# Side-chain replacements in a nanobody against an SRPBCC protein

The site on this SRPBCC domain-containing protein from Luteococcus sanguinis posed an awkward chemical problem. Its aromatic and methionine side chains lay among aspartates and glutamates, so a binder had to cover nonpolar surface beside charges that are costly to remove from water. All structures and binding effects described here were computed, not measured.

Target sequence: RVWAELTSSGTPRGWLYDTIATSDWQPGSRYEMRTEDGFLMIDGEVLESEAPNRLHLGFGCHWDAEVDAEEPGTLSYDLRSIGDATELTVTSADLGPATRASAEESNDEIYAGLKAQLES

Starting nanobody: QVQLVESGGGLVQAGGSLRLSCAASGFTDDSRITYWYRQAPGKEREWVAAINIADGDTRYADSVKGRFTISRDNAKNTVYLQMNSLKPEDTAVYYCNVLDLSPGRGPRMYWGQGTQVTVSA

The predicted pose of the binder on its target:
Amino acid sequence: RVWAELTSSGTPRGWLYDTIATSDWQPGSRYEMRTEDGFLMIDGEVLESEAPNRLHLGFGCHWDAEVDAEEPGTLSYDLRSIGDATELTVTSADLGPATRASAEESNDEIYAGLKAQLES
Amino acid sequence: QVQLVESGGGLVQAGGSLRLSCAASGFTDDSRITYWYRQAPGKEREWVAAINIADGDTRYADSVKGRFTISRDNAKNTVYLQMNSLKPEDTAVYYCNVLDLSPGRGPRMYWGQGTQVTVSA
């Protein structure tokens, strides 16, 4: 199920650079996404977590110096059931220029990978 | 065009050694982390070792610390995994994986095709 994958902890996410999430996914808690060797890629606050429909996160990115220097934006996942399928809507807001450019370049491939994993 | 080619796998007796190579081409920046992963039949892929190409910093999974050494030769764009004191439980397909963190782009991940390592009792 899409919700279970978006809120998984402790296991690598093959669709997201094999990062491992650490969080209890409760509103007000923090989350971190680190590579296997411990490199911090993404972190933030869990702003909303309304299972199984909505996850709203602070979105701080750290993969290069320009992205790391920018103020965190937000990232939202909204899930809607359509028959036997789930529609995932991914929304970002308030991203600095470098972070936005990186996300625009990469997001289609990232979420195509998530879809492929869930449909396998 | 990015390519990763693993080599150096084979059959070895327990207690023996092998050196794996991952030859990389098509990268334009040293802001990369190279990983070795392995996957045994019927098991999930597991991380083995990592090296930061820019600064040479290395990390290892606990199961291989003290036995495996990851290293780089940047002039040849090649990363090595020296595997000593091999055990039958090290038997797996070993994969080279690169996380490319070149400035001005989003992260990109690349995988090699894998090389088989078999350690007999």

Numbering is sequential along each chain and follows no antibody scheme.

## D29S and G106A

Binder D29 in CDR1 had no steady target contact, while G106 in CDR3 only grazed target W63, S102, E105 and S106. With serine and alanine in their places, the design ranked better than the start, and both replacements were kept.

S29 also made no steady contact. A106 packed against target helix residues S102 and E105 and formed a backbone hydrogen bond to E105, which binder R108 released. The added methyl group may have seated the loop against the helix.

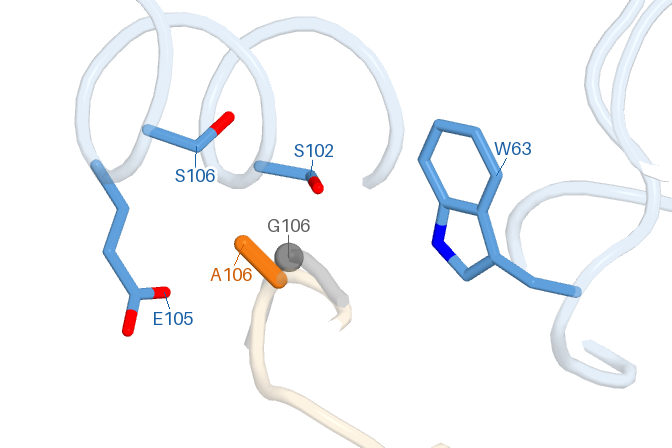
G106A beside target W63, S102, E105 and S106, with the old residue gray, the new one orange and the target's residues blue. Throughout, dashed lines are the polar contacts of just the one model drawn; a bond that most other predictions lack is treated as absent in the text.

## L99G and P107V

In CDR3, L99 and P107 both lay against target Y17 and M41; P107 also touched W63 and hydrogen-bonded to Y17 through the backbone. Replacing them with glycine and valine greatly reduced predicted binding relative to the best design so far. No reliable pose emerged, so lost nonpolar packing and a looser loop were only plausible explanations.

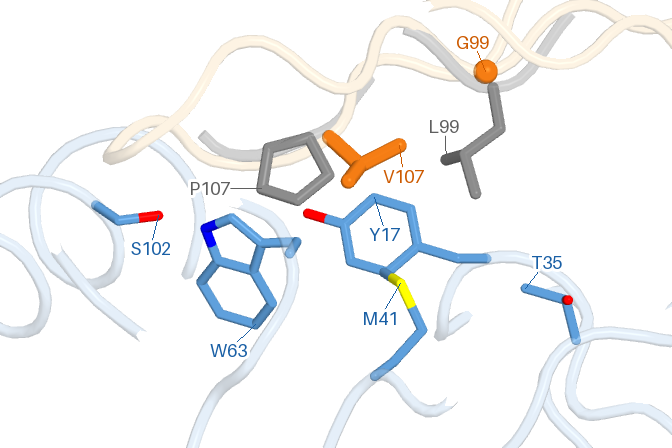
P107V and L99G laid onto the earlier pose, with target Y17, T35, M41, W63 and S102.

## S29D and R108K

This design restored aspartate at the noncontacting binder position 29 and put lysine in place of CDR3 R108, which formed a salt bridge with target E109. Predicted binding was essentially unchanged, and neither replacement was kept. K108 preserved the bridge and D29 found no partner, suggesting that both positions were tolerant.

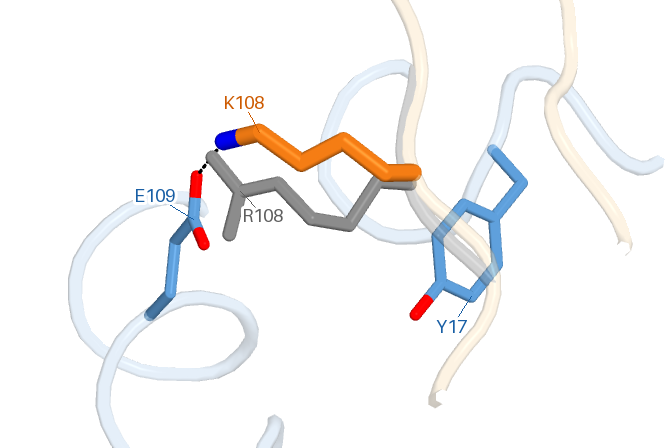
R108K with target Y17 and E109.

## M109K

Lysine replaced CDR3 M109, which rested on target Y17 and D18. The design came out ahead in the prediction and became the best so far. K109 retained both contacts and added a salt bridge to D18, although binder G104 lost its backbone hydrogen bond to target D64. Lysine probably suited the spot because its chain could pack like methionine while its tip met the acid.

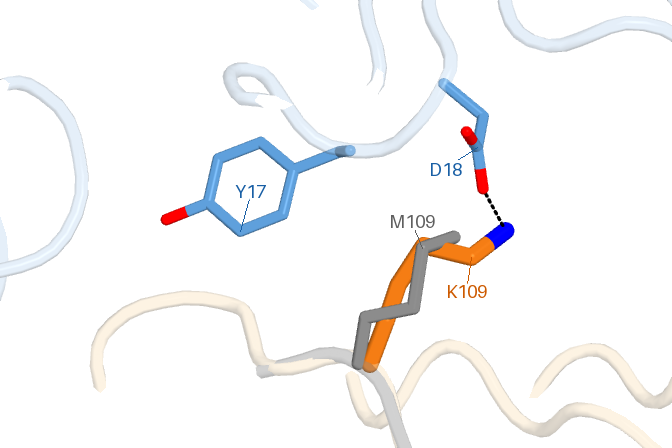
M109K with target Y17 and D18.

## G104V and P107N

Valine replaced CDR3 G104, now just brushing target D64, and asparagine replaced P107 on the target patch of Y17, M41 and W63. This was a far poorer predicted binder and was dropped. It could not be placed confidently, leaving no contacts to explain the result.

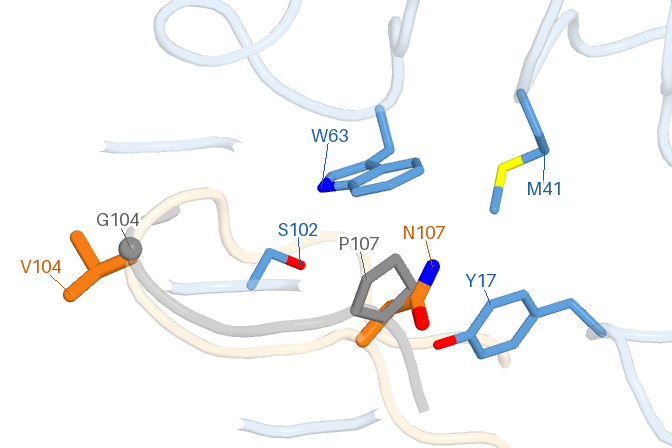
P107N and G104V laid onto the earlier pose, with target Y17, M41, W63 and S102.

## R105A and K109E

CDR3 R105 and K109, salt-bridged to target E105 and D18 respectively, became alanine and glutamate. The design ranked worse than the best so far. A105 scarcely reached the target, while E109 still packed against target Y17 but brought negative charge close to D18. Lost bridges and repulsion could both have contributed.

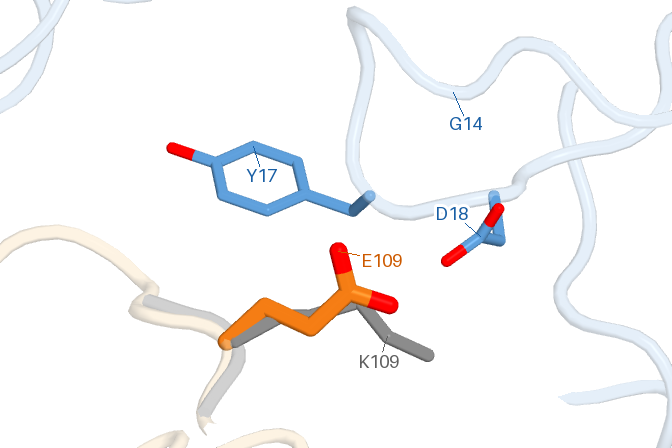
K109E with target G14, Y17 and D18.

## R105K and A106R

Binder R105, paired with target E105, became lysine, and A106, lying against target S102 and E105, became arginine. Predicted binding was reduced, so neither was retained.

R106 packed along the helix and bridged to target E109, but the backbone hydrogen bond to target E105 disappeared, and K105 did not keep the old salt bridge. The new charge pair apparently failed to repay those losses.

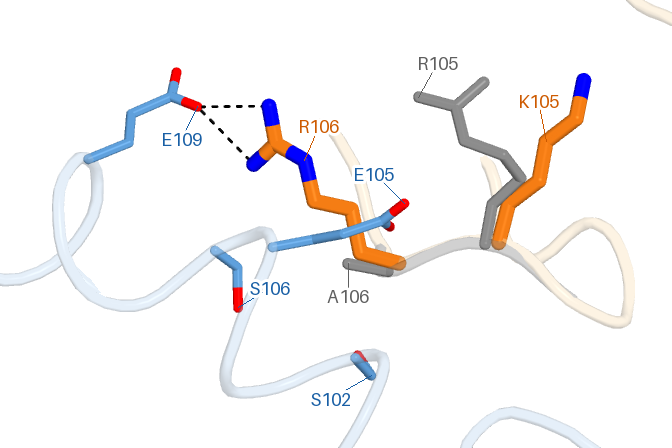
A106R and R105K with target S102, E105, S106 and E109.

## I33L and P107Y

Leucine replaced CDR1 I33, which touched target F39, and tyrosine replaced P107 against target Y17, M41 and W63. The design came out far behind the best so far, with no trustworthy predicted pose. Tyrosine may have been too bulky for the proline's place, but its effect could not be separated from leucine's.

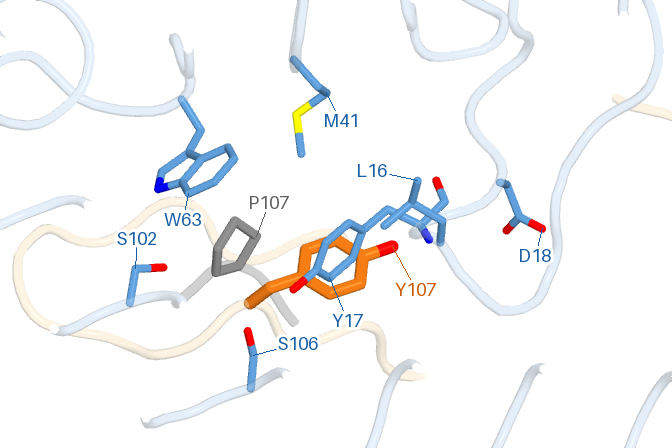
P107Y laid onto the earlier pose, with target residues including Y17, M41 and W63.

## R105K and A106Y

Lysine again replaced binder R105, the partner of target E105, while tyrosine replaced A106 on the target helix. The result was a poorer predicted binder, also set aside. Y106 lay against target S102, E105 and S106, but both the salt bridge and the backbone hydrogen bond to E105 were gone. Since this design and the A106R design shared R105K, bulk at position 106 could not be singled out.

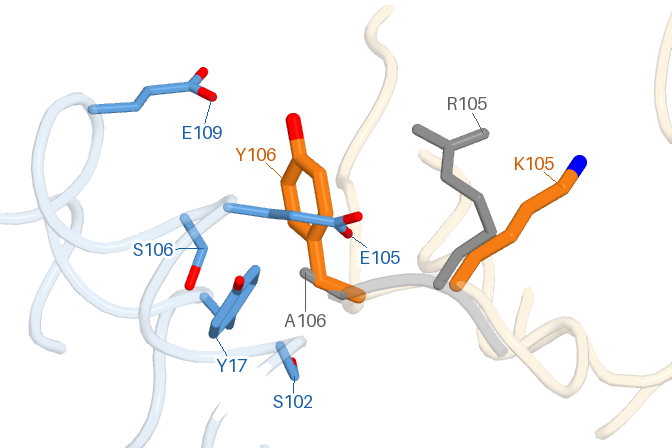
A106Y and R105K with target Y17, S102, E105, S106 and E109.

## I33R and R59N

CDR1 I33, against target F39, became arginine, and CDR2 R59, against target D37, became asparagine. Predicted binding improved, and both replacements were carried forward.

R33 kept the F39 contact and added a salt bridge to D37, which N59 still touched. Binder Y37 and G104 gained hydrogen bonds to target D18 and D64 respectively, while binder Y35 lost one to target T35. Arginine plausibly suited an aromatic ring beside an acid, though neither replacement was tested alone.

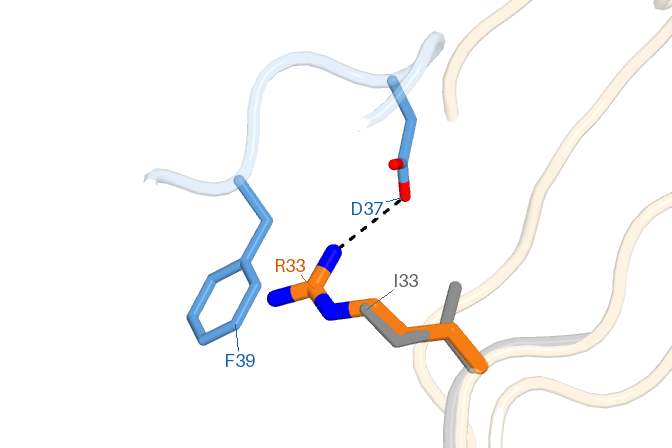
I33R with target D37 and F39.

## Y35N

CDR1 Y35 both packed against and hydrogen-bonded to target D37. With asparagine there, the design ranked worse than the best so far. N35 made no steady contact, probably because it was too short to reach.

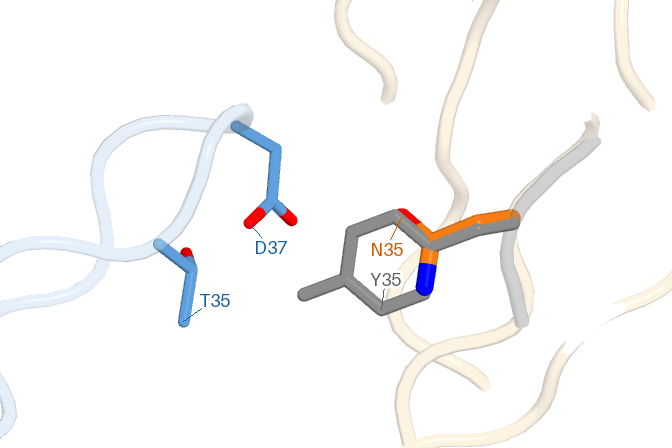
Y35N with target T35 and D37.

## Y35D and G104H

Aspartate replaced binder Y35 beside target D37, and histidine replaced G104, whose backbone bonded to target D64. Predicted binding was greatly reduced, and the pair was discarded. D35 lost steady contact, H104 hydrogen-bonded to target E66 instead, and binder Y37 lost its bond to target D18. Removing the tyrosine, adding charge near an acidic loop and losing glycine's flexibility could each have mattered.

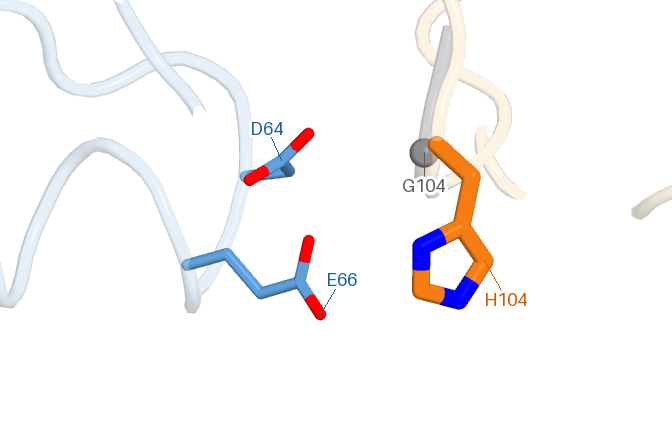
G104H with target D64 and E66.

## R33I and K109Q

Binder R33 and K109, bridged to target D37 and D18 respectively, became isoleucine and glutamine. In the prediction, this design came out behind the best so far. I33 packed against target D37 and F39, and Q109 touched Y17 and hydrogen-bonded to D18, while binder Y37 lost its hydrogen bonds to target D18 and E36. Neutral contacts seemed an incomplete substitute for the charge pairs.

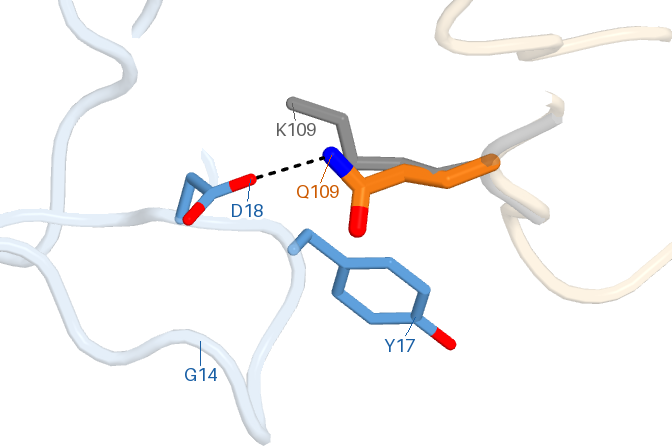
K109Q with target G14, Y17 and D18.

## A106G

Binder A106, seated on target S102 and E105, was returned to glycine. The design ranked worse, so alanine stayed. G106 lost the packing, and its backbone bonded to S102 rather than E105. This single replacement showed that alanine itself contributed, presumably through packing or a more restrained backbone.

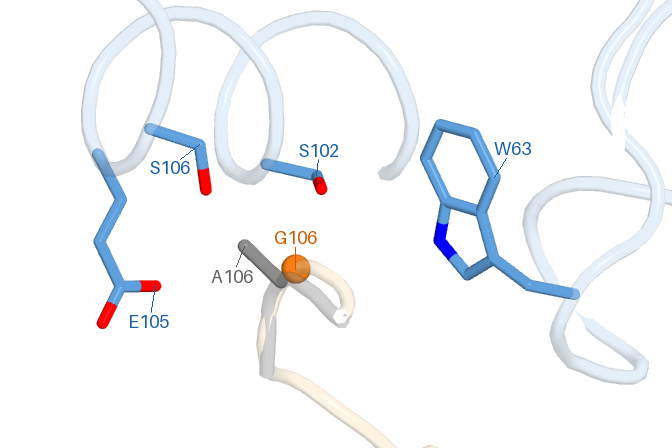
A106G with target W63, S102, E105 and S106.

## A50I and P107K

Isoleucine replaced CDR2 A50, which touched target D37, and lysine replaced P107 on target Y17, M41 and W63. The design ranked far worse and was not kept.

I50 still touched D37, but binder N59 no longer did. K107 retained the Y17 and W63 contacts and hydrogen-bonded to target S102, yet lost M41; binder Y37 and G104 also lost hydrogen bonds. Either crowding at position 50 or loss of the proline's shape may have shifted the interface.

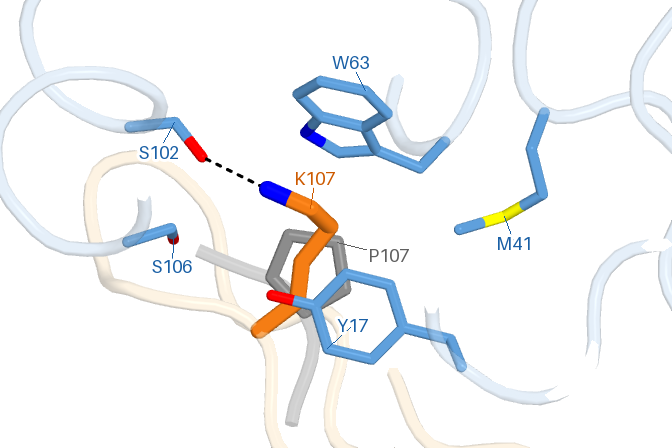
P107K with target Y17, M41, W63, S102 and S106.

## D29S, I33R, R59N, G106A and M109K together

The best design overall carried these five replacements. It ranked far better than the start, and its interface was predicted with moderate confidence.

Final nanobody: QVQLVESGGGLVQAGGSLRLSCAASGFTSDSRRTYWYRQAPGKEREWVAAINIADGDTNYADSVKGRFTISRDNAKNTVYLQMNSLKPEDTAVYYCNVLDLSPGRAPRKYWGQGTQVTVSA

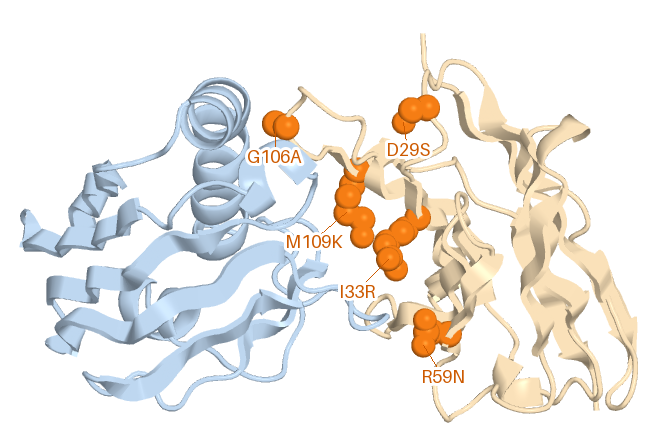
The final complex, with the target pale blue, the binder pale orange and side chains that differ from the start as orange spheres.

The predictions favored long, positive side chains where a target acid adjoined an aromatic ring: binder R33 at target D37 and F39, and binder K109 at target D18 and Y17. They favored tyrosine at binder position 35 to reach D37, and alanine at 106, alongside R105, against the target helix. Binder L99, L101 and P107 covered the nonpolar patch, while framework Y37 and W47 met the acidic loop around target E36.

The predictions argued against shortening binder Y35, returning position 106 to glycine, or giving up the salt bridges at 33, 105 and 109, although those charges were only removed in paired replacements. Every design lacking P107 ranked far worse; each carried another replacement too, but the pattern favored keeping the proline.